Designing a minibinder against centromere protein M

The target is centromere protein M, a component of the inner kinetochore, in a sequence from Boreoeutheria that may represent only one domain. Its binding site spans helices, a short strand and several loops, and mixes hydrophobic side chains with a number of arginines.

Target sequence: MAVLRPQDQLPGLNTATILLVGTEDALLQQLADSMLKEDCASDLKVHLAQSLPLPSNVTRPRIDLIVFVVNLHSKYSLQNVEESLRHVDAAFFLGKVGFLATGAGRDSHCSVHRNTVLRLAQAYRSPLLFCDLEVDSFRVSMAQRLVRMLQVCAGHVPGVSALNLLSLMGSSENPSAEGL

Starting binder: GELTAEDRRELRRLLEEAMEIPESLEQAERRIRRMERFIEKIKKKNKALAEVLGDYLENMKMQAKYWAEENQ

The two are predicted to dock like this:
Amino acid sequence: MAVLRPQDQLPGLNTATILLVGTEDALLQQLADSMLKEDCASDLKVHLAQSLPLPSNVTRPRIDLIVFVVNLHSKYSLQNVEESLRHVDAAFFLGKVGFLATGAGRDSHCSVHRNTVLRLAQAYRSPLLFCDLEVDSFRVSMAQRLVRMLQVCAGHVPGVSALNLLSLMGSSENPSAEGL
Amino acid sequence: GELTAEDRRELRRLLEEAMEIPESLEQAERRIRRMERFIEKIKKKNKALAEVLGDYLENMKMQAKYWAEENQ
């Protein structure tokens, strides 16, 4: 079964790999570009996918963090993320998944209620971030935060390890991520 | 430095609470204040962790704001 699994910590490797999943191709590329411009000690790798599962003919990449991007003005975007989540191994939901909602700052009514995305993130015990990715300064700030999160998940932050945070995130009595 | 066992237990509680939908704005604000105090307590022990928790804190504030708007 083609389910993404997290890799073990490899302290001798300087690579930190994030997978961005979502239907907003241009926004994902811009976010990836902003992340790759960040000055950090890690060797950053950014992969983009519209959905999961990844094609079966693709070599399975090492993934330290998955971020699902939801456009609050697109029900299709939400449906795509919900379906993609079914193909993620439960171990990822112990601190190696994040959700990013974009479009909350627009004046018009969102097609997707913010609370719907909040409940989705809570169901998967994963953090939810908000950022209007179209705005350069907001996107750059979010990229810096994502790089820091990624370095934690990859075990590259002295005194903070992905295993430690993973243990804390997954300590709840009912880790509901399994089978979701 | 490293966190004490007590520090790790407190951090676990803070993170577990942060994953739950708050029942009120006041509850959300109490969780935020506890995280703020914890960050202040540990920042001299572990600057890197304090920075990571600061990112979580800003996210907690944003989520509480949106939650309160939907429920008030």
């Amino acid at each position: 079964m083609a389910v993404l699994r997290p890799q073990d910590q490899l302290p001798g490797l300087n690579t930190a790999t994030i997978l961005l999943v979502g239907t907003e191709d241009a926004l994902l590329q811009q976010l990836a570009d902003s992340m790759l411009k960040e000055d950090c000690a890690s060797d950053l790798k950014v992969h983009l996918a519209q959905s999961l599962p990844l094609p079966s003919n693709v070599t399975r990449p090492r993934i330290d963090l998955i971020v699902f991007v939801v456009n609050l003005h697109s029900k299709y975007s939400l449906q795509n993320v919900e379906e993609s989540l079914r193909h993620v191994d439960a171990a990822f939901f112990l601190g190696k998944v994040g959700f990013l909602a974009t479009g909350a700052g627009r004046d018009s009514h969102c097609s997707v209620h913010r609370n719907t995305v909040l409940r989705l993130a809570q169901a998967y015990r994963s953090p939810l971030l908000f950022c209007d990715l179209e705005v350069d300064s907001f996107r750059v700030s979010m990229a810096q935060r994502l790089v820091r999160m990624l370095q934690v998940c990859a075990g590259h932050v002295p005194g903070v390890s992905a295993l430690n945070l993973l243990s804390l995130m997954g300590s709840s009595e009912n880790p509901s991520a399994e089978g979701l | 430095g490293e966190l004490t066992a007590e520090d790790r237990r407190e951090l676990r509680r803070l993170l577990e609470e942060a994953m739950e939908i708050p029942e009120s704005l006041e509850q959300a604000e109490r969780r935020i204040r506890r995280m703020e105090r914890f960050i202040e307590k540990i920042k001299k022990k572990n600057k890197a962790l304090a920075e990571v928790l600061g990112d979580y804190l800003e996210n907690m504030k944003m989520q509480a704001k949106y939650w309160a708007e939907e429920n008030q």

The binder has 72 residues, and every residue numbered above 72 here belongs to the target. All structures and outcomes reflect how a model predicts the interface, and none comes from an experiment.

Initially, binder helix 1 lies against target L168, M169 and R125, and the following loop meets R119 and Q122. Helix 3 runs from target V160, past R145 and R148, to F130 and R114. Each variant is made from the working design, the best so far, and compared with it.

1. D55Q is predicted to be deleterious. In helix 3, D55 rests against target R145 and R148 and forms a salt bridge with R148. Glutamine can hydrogen-bond but has no charge, which probably makes it a poorer partner for these arginines. The variant cannot be placed reliably on the target, so its new contacts are unknown.

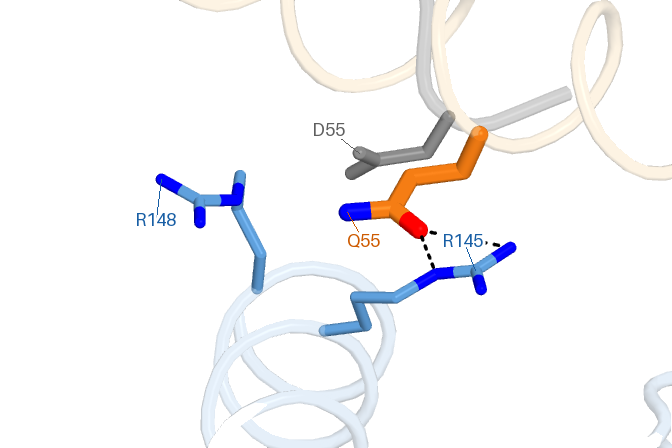
D55Q beside target R145 and R148, with the old side chain gray, the new one orange and target residues blue. In every panel, a dashed line is a polar contact in that particular model; a bond that most other predictions lack is treated as absent in the text.

2. With L11A/E70H, predicted binding is weaker. L11 in helix 1 packs against target L168, while E70, near the end of helix 3, pairs with R114 and touches N115. Alanine offers less hydrophobic surface and histidine lacks the negative charge. Either could matter, and the resulting pose is too uncertain to tell.

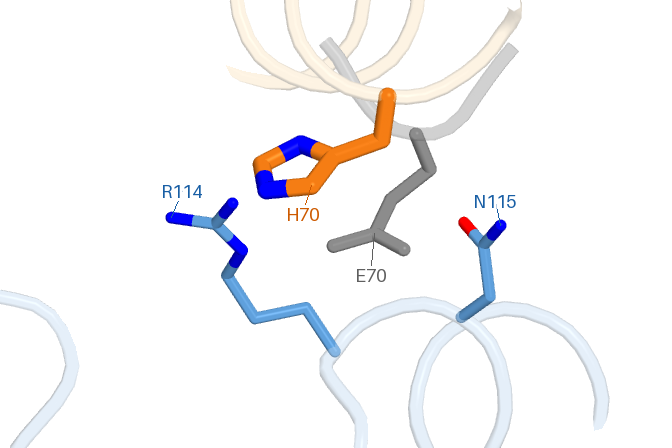
E70H near target R114 and N115, with the variant laid onto the earlier design's pose.

3. E16D/I21F is expected to reduce affinity. E16 in helix 1 only grazes target L168, whereas the loop residue I21 sits against R119 and Q122. A phenyl ring may be too bulky there, but no dependable arrangement emerges, and the shorter acid at 16 could also contribute.

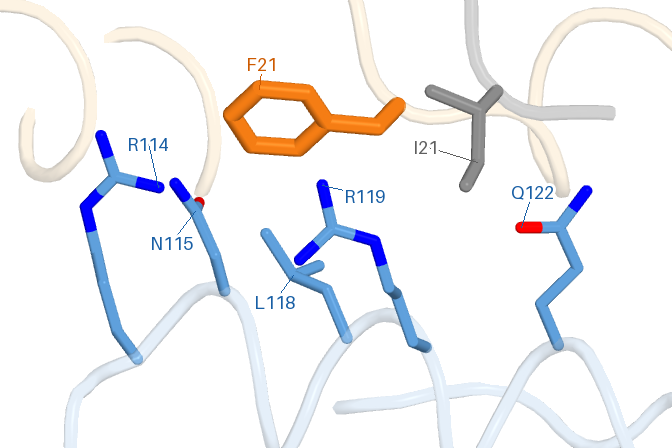
I21F with target R114, N115, L118, R119 and Q122.

4. Y66R is inferior by the score. The tyrosine, in helix 3, lies against target A104, R114 and F130. Arginine replaces its broad ring with a flexible chain and would bring positive charge near R114. Both plausibly count against it, although the model settles on no clear pose.

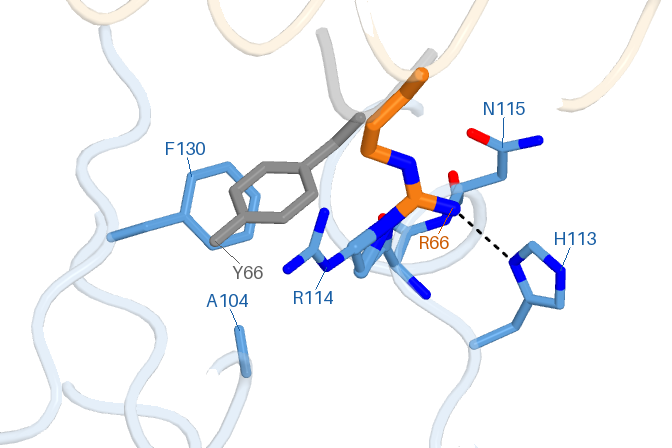
Y66R among target A104, H113, R114, N115 and F130.

5. Predicted binding is reduced for L49Y/E51Y. Early in helix 3, L49 contacts target V160 and E51 just reaches R148. Two large rings may be hard to accommodate here, but the binder's placement becomes uncertain and neither change can be singled out.

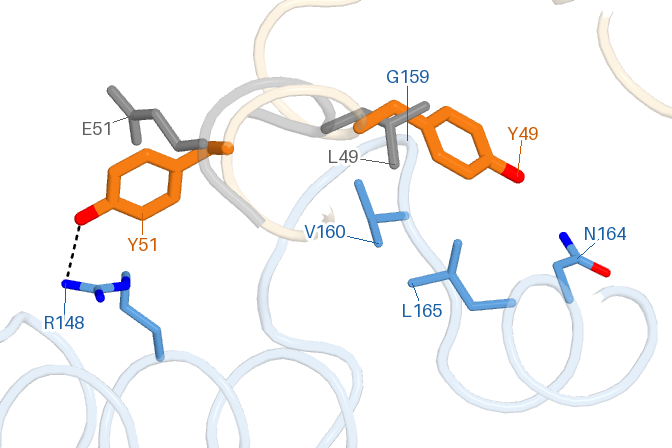
L49Y/E51Y with target R148, G159, V160, N164 and L165.

6. N46K is expected to reduce affinity. N46, in the loop before helix 3, lightly brushes target P158, G159 and V160. The lysine variant has no trustworthy pose, and such faint starting contacts do not explain the loss.

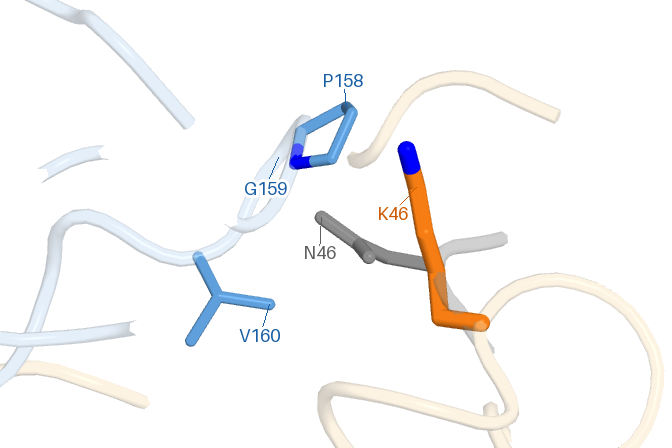
N46K next to target P158, G159 and V160.

7. E16Y/M19K is predicted to be roughly neutral. Both positions lie in helix 1. Y16 finds no lasting partner, and K19 exchanges methionine's packing on target R125 and M169 for glancing contacts with M169 and S171. This edge of the interface seems tolerant, though opposing effects could cancel. The working design stays the same.

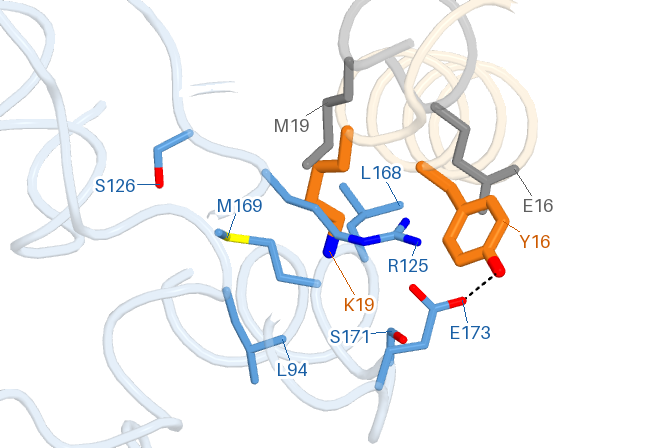
E16Y/M19K with target L94, R125, S126, L168, M169, S171 and E173.

8. For V52I/E70R, predicted binding is weaker, and the pose is unreliable. V52 in helix 3 packs against target V152, where isoleucine adds bulk. E70R turns the salt-bridge partner of R114 into a like charge. Together with variant 2, this suggests that position 70 prefers an acid, though neither variant tests it alone.

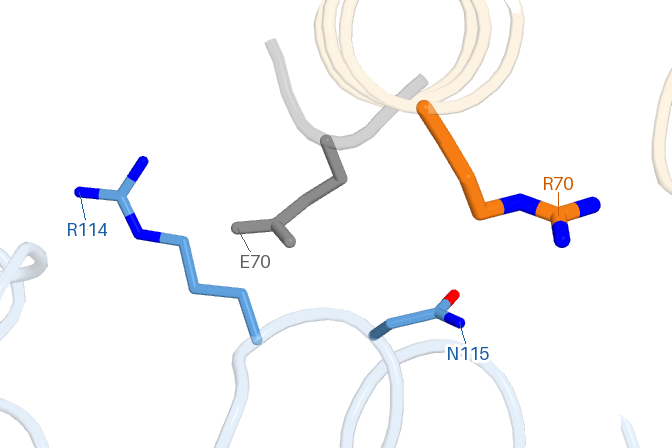
E70R near target R114 and N115.

9. E16Y/D55Q is predicted to be deleterious. Again the binder has no well-defined position. E16 has little contact to lose and Y16 is tolerated in variant 7, whereas D55Q is harmful by itself. The missing charge beside target R148 is therefore the likelier cause.

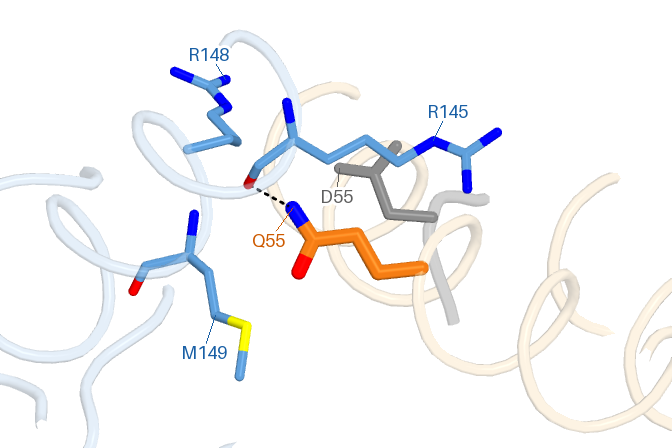
D55Q with target R145, R148 and M149.

10. E51I is expected to enhance affinity greatly. Glutamate hardly reaches target R148, but isoleucine packs against it, presumably using the hydrocarbon portion of the arginine side chain. An acid is thus not always the best neighbor for an arginine.

Other contacts shift too. Binder M19 gains target S126, L49 gains L163, and E70 hydrogen-bonds to the backbone of R114, while V52 leaves V152. Some of the benefit may come from this wider reseating. E51I enters the working design.

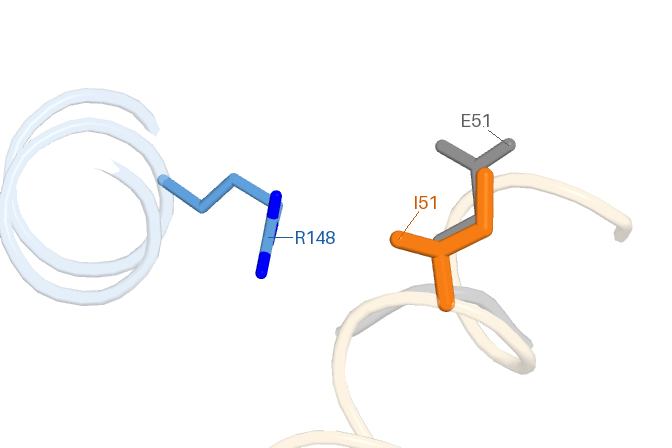
E51I beside target R148.

11. With L15M/M19L, predicted binding is improved. Position 15 in helix 1, which now rests on target M169, keeps that contact as methionine. L19 also retains M169 but trades R125 and S126 for P127, a nonpolar ring well suited to leucine. The backbone of binder I21 gains a hydrogen bond to Q122, while E70 loses one to the backbone of N115. A better hydrophobic fit is plausible, though the credit cannot be divided. Both changes are kept.

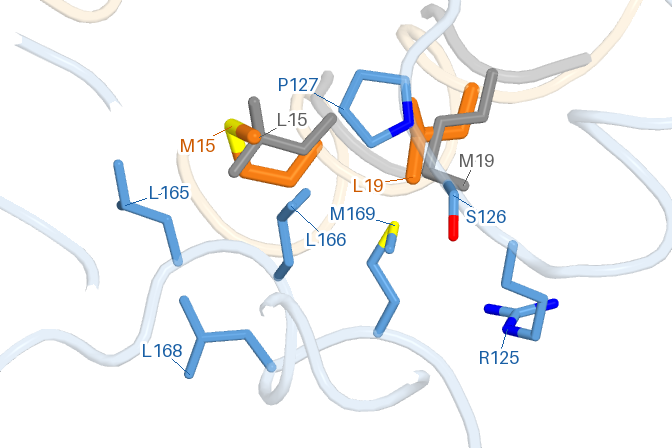
L15M/M19L with target R125, S126, P127, L165, L166, L168 and M169.

12. E16N/I21V is superior by the score. E16 at this stage leans on target M169, whereas asparagine hydrogen-bonds to R125. The smaller V21 gives up R119 but preserves the packing on L118 and Q122 and the backbone hydrogen bond to Q122. Elsewhere, binder Y56 meets P127 and E70 recovers its bond to the N115 backbone. The new polar contact, the trimmed loop residue or both may be responsible, and the pair is carried forward.

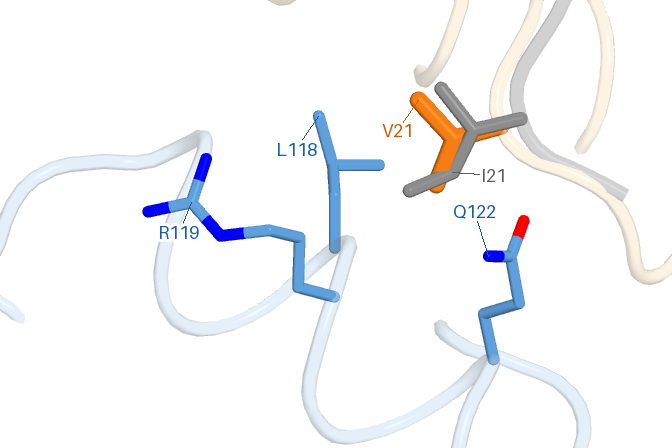
I21V with target L118, R119 and Q122.

13. N46D is predicted to be deleterious. In the working design, N46 hydrogen-bonds to the backbone of target G159. Aspartate barely reaches that residue, perhaps because it lacks the amide's hydrogen-bond donor. Binder L11, M15 and L49 also all lose contact with L165. With lysine unfavorable too, this loop position seems to suit a neutral amide.

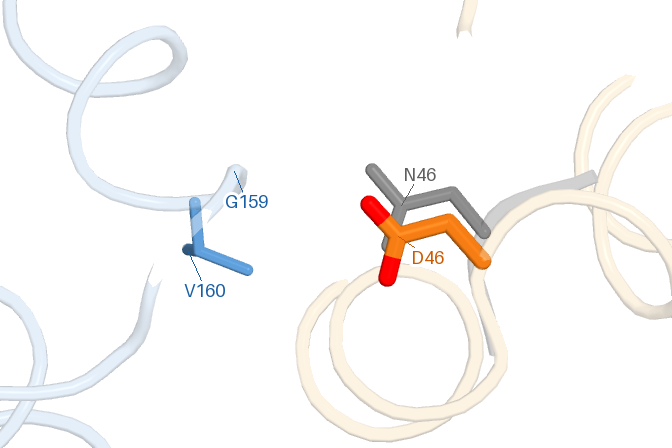
N46D next to target G159 and V160.

14. Predicted binding is much weaker with Y66L. Leucine still meets target R114 and F130 but no longer reaches A104. Farther away, binder M15 and L49 lose L165 and Y56 loses P127, and new contacts from N59 to L128 and L129 do not compensate. Since arginine also fares poorly, the size and flatness of the ring probably matter more than hydrophobicity alone.

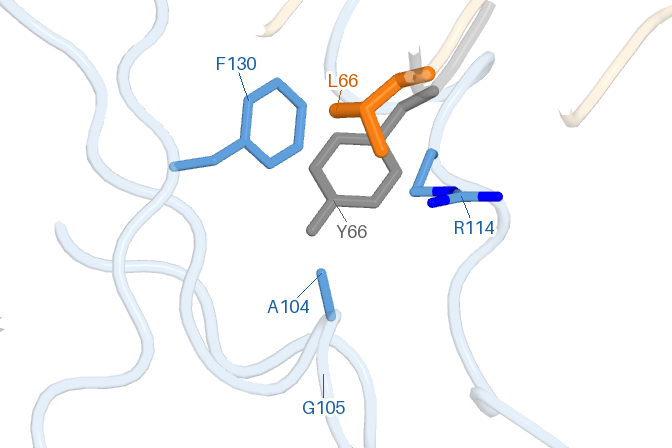
Y66L among target A104, G105, R114 and F130.

15. R12N/N59P is expected to reduce affinity sharply, and the modelled pose is unreliable. R12 in helix 1 only skims target S172, while N59 now hydrogen-bonds to R145. Proline cannot offer that side-chain bond and tends to distort a helix. In the middle of helix 3 it is the stronger suspect, although it is not tested alone.

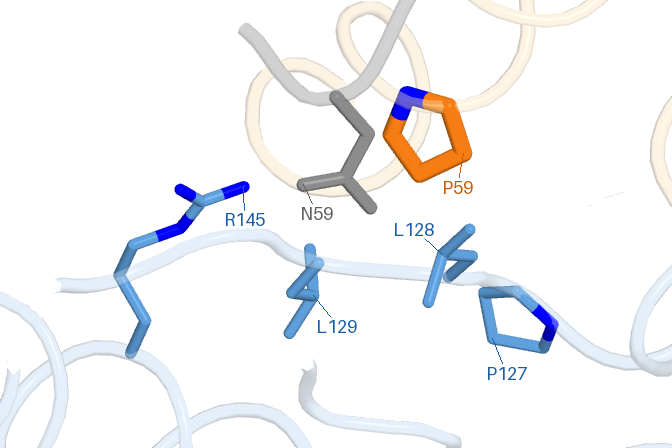
N59P with target P127, L128, L129 and R145.

16. D55S is far inferior by the score. D55 by now forms salt bridges with both target R145 and R148, plus a backbone hydrogen bond to R145. Serine is short and neutral, and the variant cannot be positioned with confidence. Glutamine and serine differ in size yet both lose ground, which points to charge as the requirement.

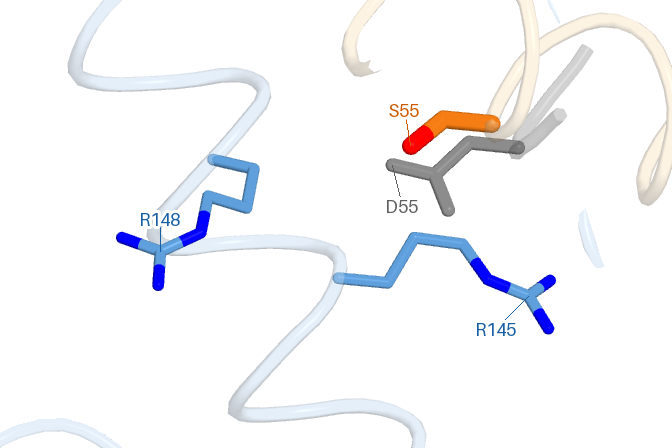
D55S beside target R145 and R148.

17. L11F/N59F is predicted to be strongly deleterious. L11 now packs against target L165, and N59 supplies its hydrogen bond to R145. Phenylalanine adds bulk at both positions and cannot make that bond. Crowding or the lost polar contact could be responsible, but no credible pose is available to distinguish them.

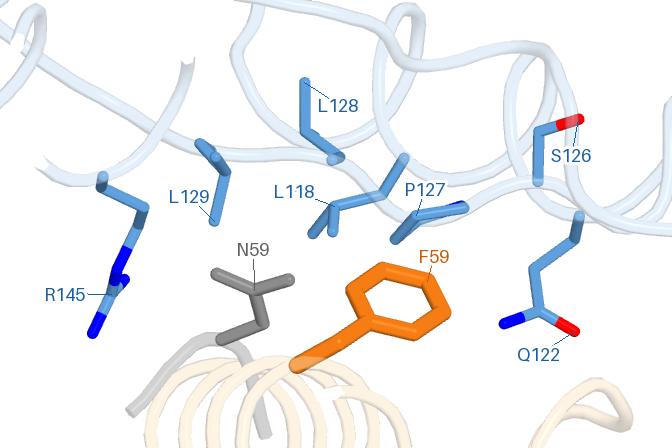
N59F with target L118, Q122, S126, P127, L128, L129 and R145.

18. For R12M/L49Y, predicted binding is greatly reduced. M12 gains packing on target L168, and binder V21 regains R119. However, where L49 nestles among V160, L163 and L165, tyrosine touches only G159 and V160. M15 also loses L165, Y56 loses P127, and D55 loses its salt bridge with R145. As in variant 5, the ring at 49 may fit poorly, though both cases include a second change.

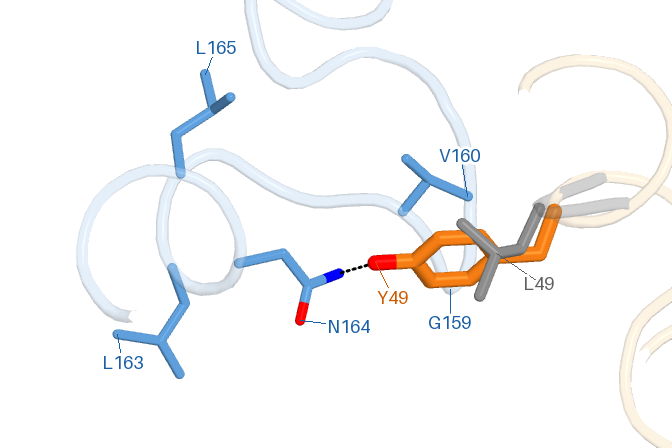
L49Y with target G159, V160, L163, N164 and L165.

The best design overall is variant 12, which carries L15M/E16N/M19L/I21V/E51I. Its interface is modelled with confidence, and its predicted binding is much stronger than that of the starting binder.

Final sequence: GELTAEDRRELRRLMNEALEVPESLEQAERRIRRMERFIEKIKKKNKALAIVLGDYLENMKMQAKYWAEENQ

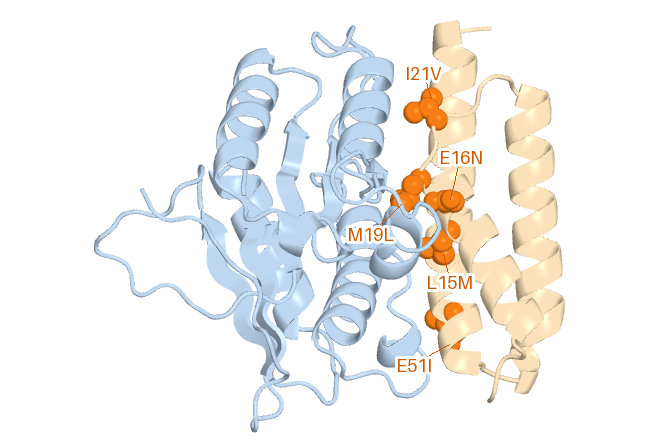
The final complex, with the target pale blue, the binder pale orange and the side chains that differ from the start as orange spheres.

For this target, the predictions favor an interface carried largely by binder helix 3. The clearest preferences are isoleucine at 51 against target R148, aspartate at 55 pairing with R145 and R148, and tyrosine at 66 against A104, R114 and F130. Asparagine at 46, bonding to the G159 backbone, is also favored.

Paired changes give more tentative support to leucine at 49, asparagine at 59 for target R145, and glutamate at 70 for R114 and N115. On the other side of the interface, the predictions favor nonpolar L11, M15 and L19 over the target's L165, L166, M169 and P127, with N16 bonding to R125 and a compact V21 against L118 and Q122.

They argue against neutralizing position 55, removing the ring at 66 or placing a charge at 46. Less certainly, they discourage aromatic rings at 11, 21, 49 and 59, proline within helix 3, and a positive charge facing target R114.